# Designing a minibinder against a bS18 acetyltransferase

The target is [ribosomal protein bS18]-alanine N-acetyltransferase from unclassified candidate division Zixibacteria.

Target sequence: MPDLVEKLTIKNMQPEDVDEVVAIEKQSFSDPWSKENFLAELDLPFSWVWVAKIKNQLTGYCCCWEIEGELQIANLAVHPKFRNQELGRKILQEILNRACQRKVKKVTLEVRESNQFGLKLYYAFGFTEIGRRKRYYQKPVEDGLILAKILE

Starting binder sequence: MSLNNKEKERIREKIEKAMVALMRAYAAVIGGHRDSKFPLSKEEVEELQKIFIKIYKFLLKLLE

Structure prediction before any mutation:
């Protein structure tokens, strides 16, 4: 049986993808980005806005901001149907590959302290905790962790 | 007559610094709208996003 993850393609998000992205976003976050938020990112040269697809099925997406040699992973999500199939790992690997190619020095992100799956993923890629924002997230209220990876 | 090369480079440098500051403000505002301590509504964040994009594109045009 072929491994569907091996057929994953990652490409620039198009306006036609946004409705499906918003549907996943609403399932993934208690305070989701709006359609207008995603559409606006498509117009910004410093924003990396990608979708991950297996054939024509959207399985995940990300938005990152590259500013003065630093990259912030602002949004990273995998469709619930495809979680636990290493898609998040593949998207993150592609983010880091592009970051190295562009000579980014530091990658940062913020994550709920209770997000065990995300934390395990980020720590496996060499991210470390560099800070904490108390009561950063809502619904439920909890601290956000600030993670960073230095690229040299 | 026209601006000399040193004056043009000085102006370009100032525009580039302004663009970086704008991008950082954008990232703080859009990244922070989920924060309970950030007081903007979703509508205000969307409006501010449009304003940032308009200013950013204008400044980018001035560089090329």
């Amino acid at each position: 049986m072929p491994d569907l993850v091996e057929k994953l393609t990652i490409k620039n998000m198009q306006p036609e993808d946004v409705d499906e992205v918003v549907a996943i976003e609403k399932q993934s976050f208690s305070d989701p980005w709006s359609k207008e938020n995603f559409l606006a990112e498509l117009d910004l040269p410093f924003s990396w806005v990608w979708v991950a697809k297996i054939k024509n099925q959207l399985t995940g997406y990300c938005c990152c901001w590259e500013i003065e040699g630093e990259l912030q992973i602002a949004n990273l999500a995998v469709h619930p149907k495809f979680r636990n199939q290493e898609l998040g790992r593949k998207i993150l690997q592609e983010i880091l590959n592009r970051a190295c190619q562009r000579k980014v020095k530091k990658v940062t992100l913020e994550v709920r302290e209770s997000n065990q799956f995300g934390l395990k993923l980020y720590y496996a890629f060499g991210f470390t905790e560099i800070g904490r924002r108390k009561r950063y997230y809502q619904k439920p209220v909890e601290d956000g962790l600030i993670l960073a990876k230095i690229l040299e | 007559m026209s601006l000399n090369n040193k004056e043009k480079e000085r102006i370009r440098e100032k525009i580039e610094k302004a663009m970086v500051a704008l991008m950082r403000a954008y990232a703080a505002v859009i990244g922070g709208h989920r924060d309970s301590k950030f007081p903007l509504s979703k509508e205000e964040v969307e409006e501010l996003q449009k304003i940032f994009i308009k200013i950013y594109k204008f400044l980018l045009k001035l560089l090329e």

All structures and binding changes described here were predicted by computation, and none was observed experimentally.

## Contacts along the binder's two helices

The first step changed R to Y at position 24 and K to G at position 57. R24, in helix 1, had touched the target's I67 and formed a salt bridge with E68, while K57, in helix 2, had paired with the target's D43. Incorporating both substitutions left predicted affinity about the same, and the starting design was kept. Y24 still touched I67, but both salt bridges were gone, suggesting that neither was essential.

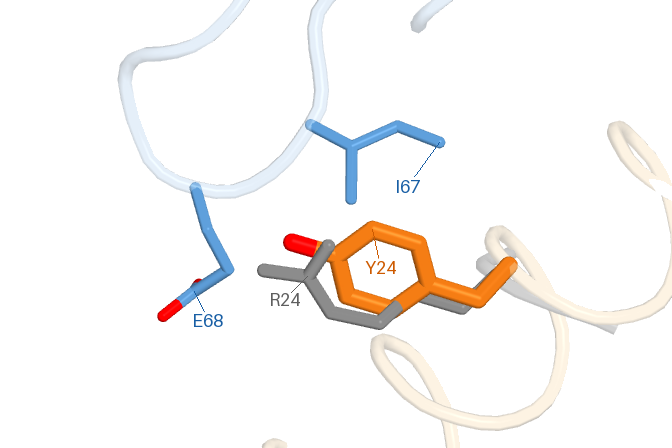
R to Y at position 24 near I67 and E68, with the old side chain gray, the new one orange and target residues blue. In every panel, a dashed line is a polar contact in that particular model; the text follows the consensus of the predictions, so the two can differ.

The next step changed Q to I at position 49 in helix 2. The glutamine had hydrogen-bonded to the target's N37, including its backbone, and rested against A40. The model suggested that this substitution hindered recognition of the target. I49 only grazed those residues, and its hydrocarbon side chain could not replace the hydrogen bonds, which probably explained the loss.

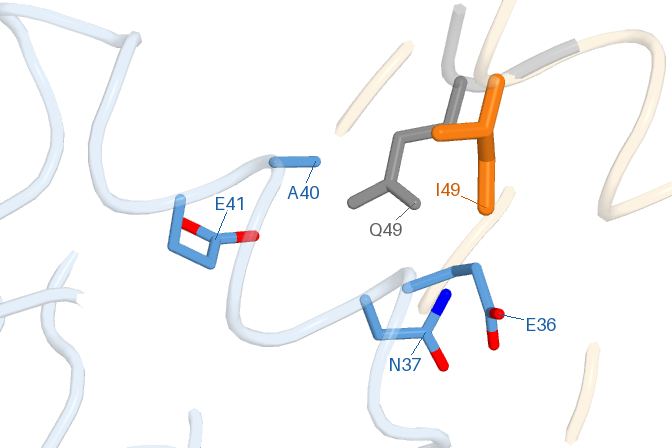
Q to I at position 49, with target residues E36, N37, A40 and E41.

Then came K to V at position 37 and Y to V at position 56. The binder's loop residue K37 had no stable partner, whereas Y56 in helix 2 lay against the target's P45 and F46. In this binder, the pair reduced predicted binding. V37 gained a hydrogen bond between its backbone and that of the target's Y136, but V56 reached only P45. Losing F46 was a plausible cause, though this step could not separate the substitutions.

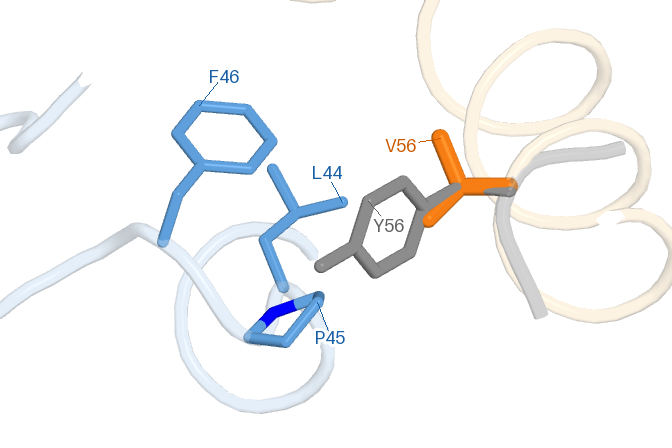
Y to V at position 56, with target residues L44, P45 and F46.

In helix 1, A to W at position 27 replaced a small residue nestled against the target's W65. Introduced into the starting design, it produced a loss in computed binding. W27 reached I67 and Q72 as well as W65, but the binder shifted, and its Y26 lost packing against the target's E41, L44 and F46. The large ring apparently pushed the helix out of its seat.

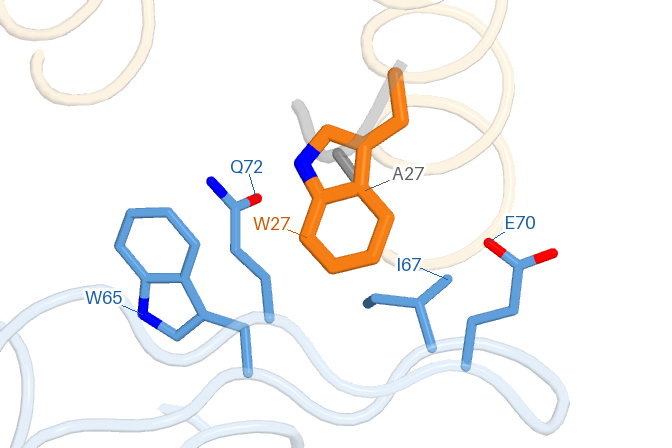
A to W at position 27, with the old binder laid onto the new pose beside target residues W65, I67, E70 and Q72.

Another step combined S to Y at position 36 with Q to H at position 49. The binder's loop serine had touched the target's Q138, and Q49 had bonded to N37. This amounted to a large downgrade in predicted binding. The model could not place the variant reliably, so no new contacts could be read and neither substitution could be singled out.

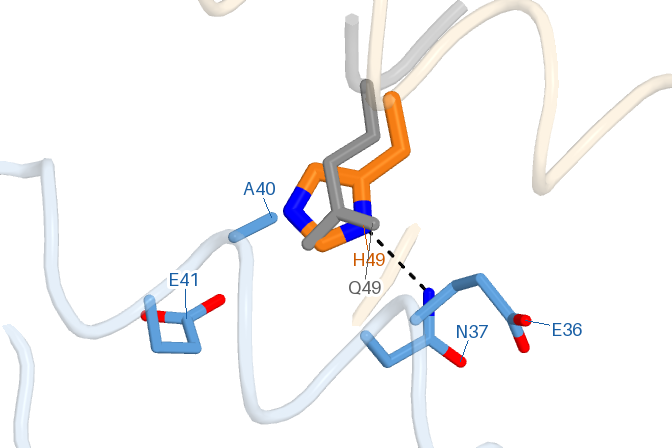
Q to H at position 49, with target residues E36, N37, A40 and E41.

Y to V at position 56 was then made alone, replacing the ring that lay on the target's P45 and F46. For this binder, modelled association was disfavored relative to the starting design. Valine again kept P45 and lost F46. This substitution was therefore sufficient for a loss, probably because a short side chain could not span the hydrophobic patch.

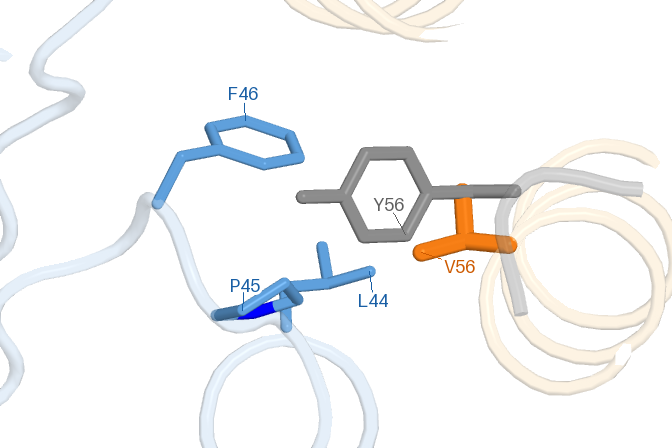
Y to V at position 56 alone, with target residues L44, P45 and F46.

## The end of helix 1 and the middle of helix 2

The following step changed I to M at position 30 and D to H at position 35, both in helix 1. I30 had touched the target's W65, and D35 its Y136. Incorporating the pair boosted predicted affinity, and this became the best design so far. M30 reached the target's W33 and N37 while keeping W65, and H35 lay against both Y136 and Y137. A flexible chain and a flat ring may each have fitted these aromatic surfaces better, but the credit could not be divided.

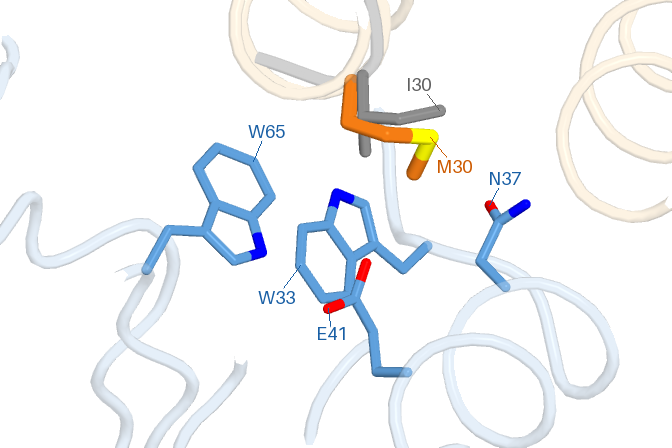
I to M at position 30, with target residues W33, N37, E41 and W65.

On that new background, helix 2 received V to D at position 45 and Q to M at position 49. V45 had only brushed the target's N37, to which Q49 hydrogen-bonded. The model suggested that the pair hindered recognition. D45 bonded to N37 and M49 touched the target's E36 and A40, but the binder's M30 lost contact with W33 and N37. A hydrogen bond from position 45 apparently did not make up for the glutamine.

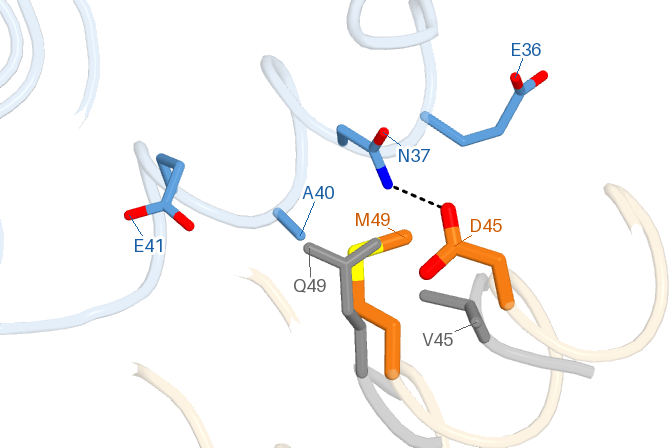
Q to M at position 49 and V to D at position 45, with target residues E36, N37, A40 and E41.

Next came F to L at position 52 and Y to F at position 56. In helix 2, F52 had packed against the target's L44 and F46, and Y56 against P45 and F46. In this binder, the pair did not appreciably alter predicted binding and was not retained. L52 made no lasting contact, while F56 covered L44, P45 and F46. The ring at position 56 thus seemed to matter more than its hydroxyl.

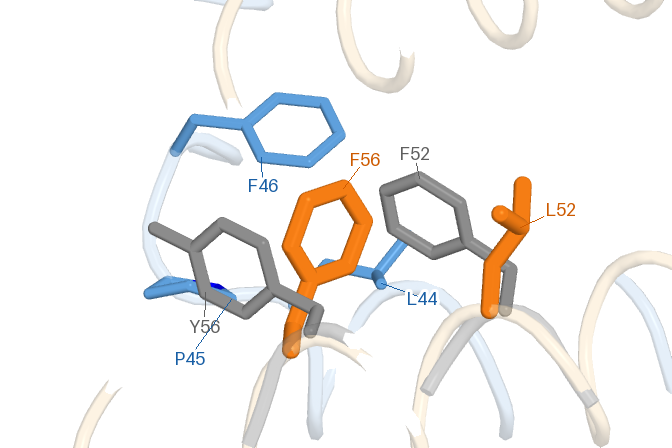
Y to F at position 56 and F to L at position 52, with target residues L44, P45 and F46.

## Around the target's W33 and W65

Helix 1 then received H to R at position 33 and H to D at position 35. H33 had only skimmed the target's W33 and N37, while H35 lay on Y136 and Y137. Introduced into the best design so far, these produced no net change in computed binding and were set aside. R33 packed against W33, but D35 scarcely reached Y136, so a gain and a loss may have cancelled.

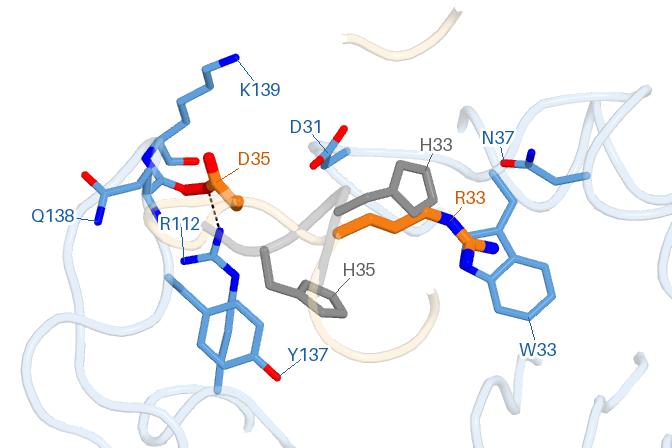
H to D at position 35 and H to R at position 33, with target residues D31, W33, N37, R112, Y137, Q138 and K139.

H to F at position 33 replaced that same loosely contacting histidine on its own. This was an upgrade to predicted binding and gave a new best design so far. F33 packed against the target's W33, and the binder's S36 picked up Y136. The more hydrophobic ring probably made a better partner for tryptophan.

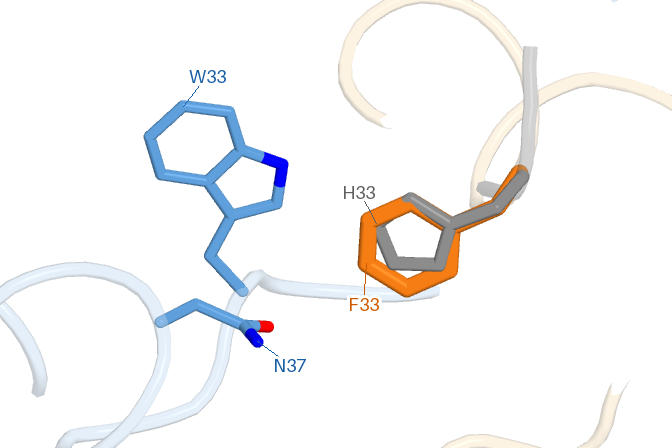
H to F at position 33, with target residues W33 and N37.

The next step combined M to Y at position 30 with H to M at position 35. M30 had contacted the target's W33, N37 and W65, and H35 its Y136 and Y137. For this variant, modelled association was strongly disfavored relative to the best design so far. Y30 kept those neighbors and hydrogen-bonded to N37, but M35 lost Y137, and the binder's R34 lost W33 while gaining other partners. These contacts did not readily explain so large a drop.

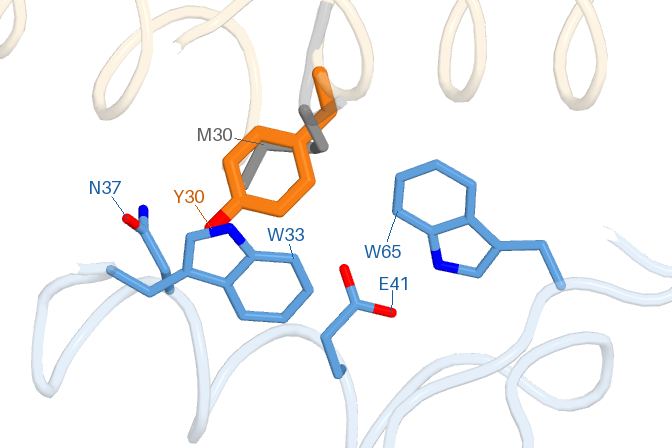
M to Y at position 30, with target residues W33, N37, E41 and W65.

Y to F at position 26 was paired with Y to R at position 56. Y26, in helix 1, had hydrogen-bonded to the target's E41 and touched L44 and F46, while Y56 covered P45 and F46. Incorporating both sharply reduced predicted affinity. No reliable bound arrangement emerged. Removing the hydroxyl that bonded to E41, putting a charge on a hydrophobic patch, or both could have been responsible.

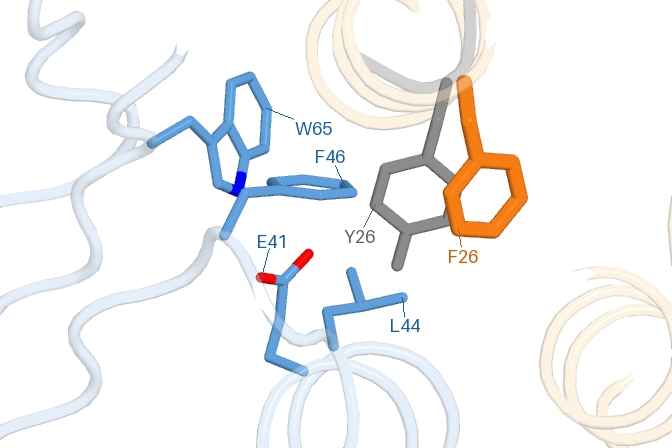
Y to F at position 26, with target residues E41, L44, F46 and W65.

M to Y at position 30 was then made alone, replacing the methionine among the target's W33, N37 and W65. The model suggested that it hindered recognition. Y30 bonded to N37, but neither it nor the binder's F33 now packed against W33, and the backbone bond from the binder's G31 to Y136 disappeared. In both steps, the rigid ring seemed to disturb its neighbors. The steeper earlier drop suggested that methionine at position 35 had added a cost.

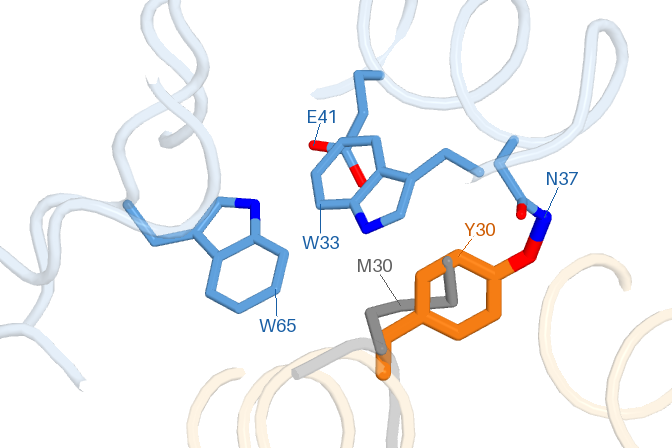
M to Y at position 30 alone, with target residues W33, N37, E41 and W65.

## Near the target's D31 and Q72

Another step changed A to V at position 27 and R to S at position 34. A27 had sat against the target's W65, while R34 formed a salt bridge with E25 and touched D31 and W33. In this binder, the pair reduced predicted binding. V27 added contact with I67, whereas the new serine lost the salt bridge and hardly reached D31 or W33. Either crowding or the lost contacts could have been the cause.

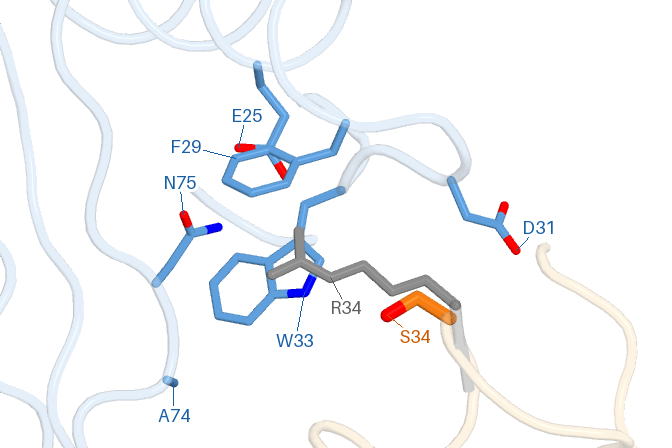
R to S at position 34, with target residues E25, F29, D31, W33, A74 and N75.

R to S at position 34 was next made alone, again removing the partner of the target's E25. Introduced into the best design so far, it produced no net change in computed binding, and arginine was kept. The serine bonded to the backbone of the target's D31, and the binder's H35 also bonded to D31. The preceding loss therefore pointed to V27, alone or in combination, consistent with limited room beside W65.

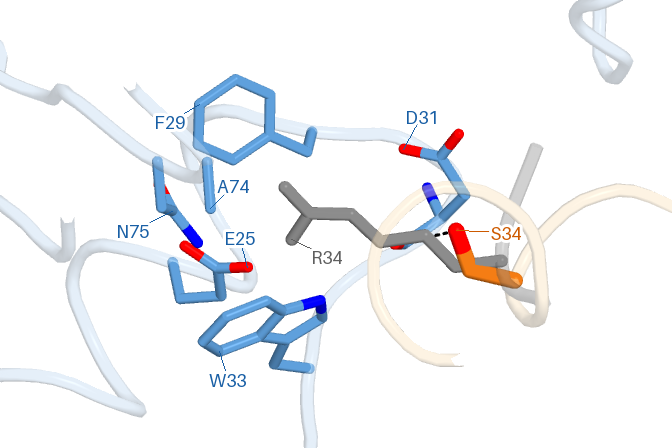
R to S at position 34 alone, with target residues E25, F29, D31, W33, A74 and N75.

Then came G to S at position 31 in helix 1 and K to Q at position 42 in helix 2. The backbone of G31 had bonded to the target's Y136, and K42 had formed a salt bridge with D31. The pair was an upgrade to predicted binding and was carried into the best design so far. S31 kept the backbone bond and added a hydrogen bond to the target's Q72, while Q42 bonded to the target's S34 and N37. These neutral polar contacts plausibly outweighed the salt bridge, though neither substitution was tested alone.

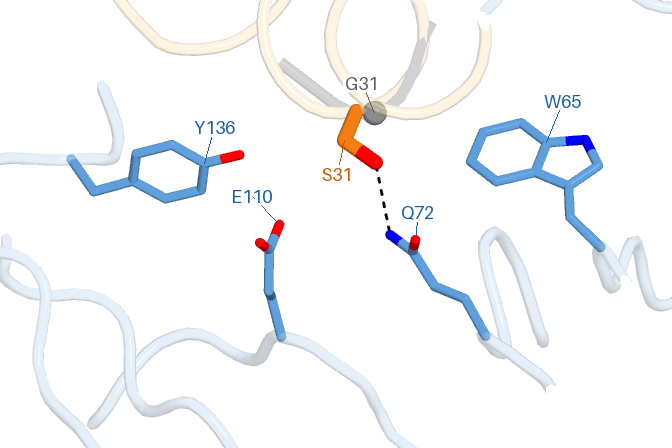
G to S at position 31, with target residues W65, Q72, E110 and Y136.

## The target's surface around L44, P45 and F46

Helix 1 next received M to K at position 23 and Y to E at position 26. M23 had packed against the target's F46 and I67, while Y26 bonded to E41 and touched L44, F46 and W65. For this variant, modelled association was strongly disfavored relative to the best design so far. The model found no dependable placement. Burying charges on a hydrophobic surface, with a glutamate facing E41, was a likely reason.

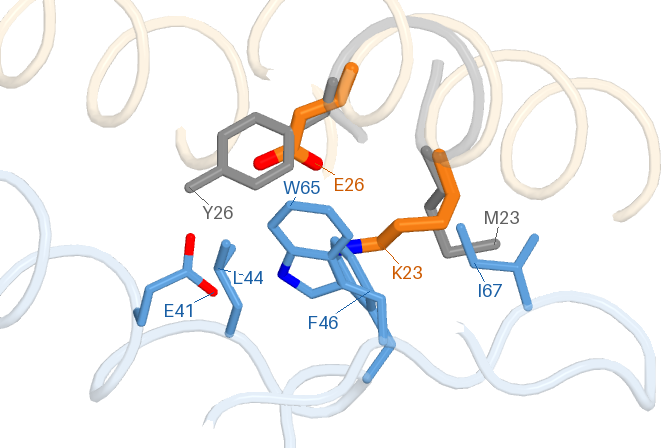
M to K at position 23 and Y to E at position 26, laid onto the earlier design's pose beside target residues E41, L44, F46, W65 and I67.

Helix 2 received E to K at position 43 and K to F at position 57. The binder's E43 had no consistent partner, and K57 now only grazed the target's D43. Incorporating both left predicted affinity about the same, so they were not kept. K43 also found no partner, while F57 touched the target's P45. Extra packing at this edge seemed to offer little.

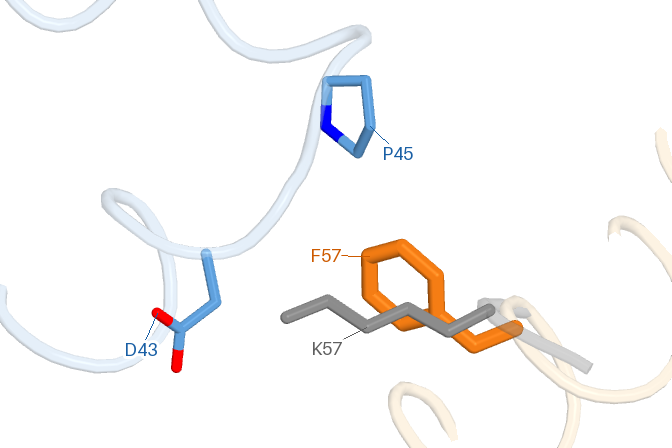
K to F at position 57, with target residues D43 and P45.

## The complete interface

The best design overall carried I to M at position 30, G to S at 31, H to F at 33, D to H at 35 and K to Q at 42. It was predicted to bind far better than the starting design, with a confidently modelled interface.

Final binder sequence: MSLNNKEKERIREKIEKAMVALMRAYAAVMSGFRHSKFPLSQEEVEELQKIFIKIYKFLLKLLE

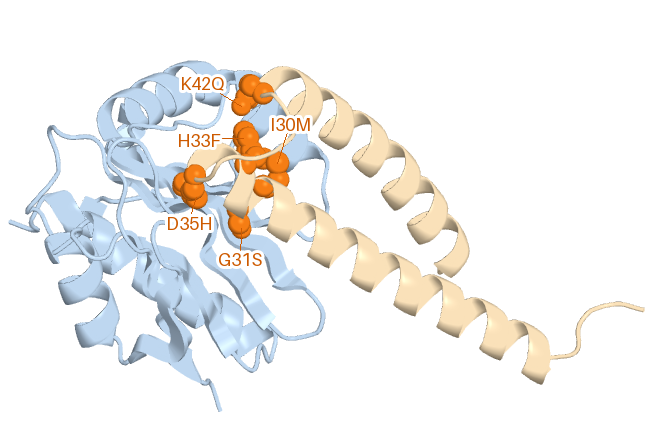
The final complex, with the target pale blue, the binder pale orange and side chains that differ from the start as orange spheres.

The predictions favored a hydrophobic core across the target's L44, P45, F46, W65 and I67, supplied by the binder's M23, Y26, F52, I53 and Y56. Position 56 called for an aromatic ring, and position 27 for a small side chain. Y26 added a hydrogen bond to the target's E41, although its importance was never isolated. Near the target's W33, the model preferred flexible methionine to tyrosine at binder position 30, and phenylalanine to histidine at 33. The favored designs also placed H35 against the target's Y136 and Y137.

Around this core, the predictions favored neutral hydrogen-bonding side chains on the binder: Q49 for the target's N37 and, as a pair, S31 for Q72 and Q42 for the target's S34 and N37. Salt bridges from binder positions 24, 34 and 57 appeared dispensable. The choices to avoid, on these predictions, were bulk at 27, tyrosine at 30, a short side chain at 56, loss of glutamine at 49 and, judging only from paired substitutions, charges at 23, 26 or 56.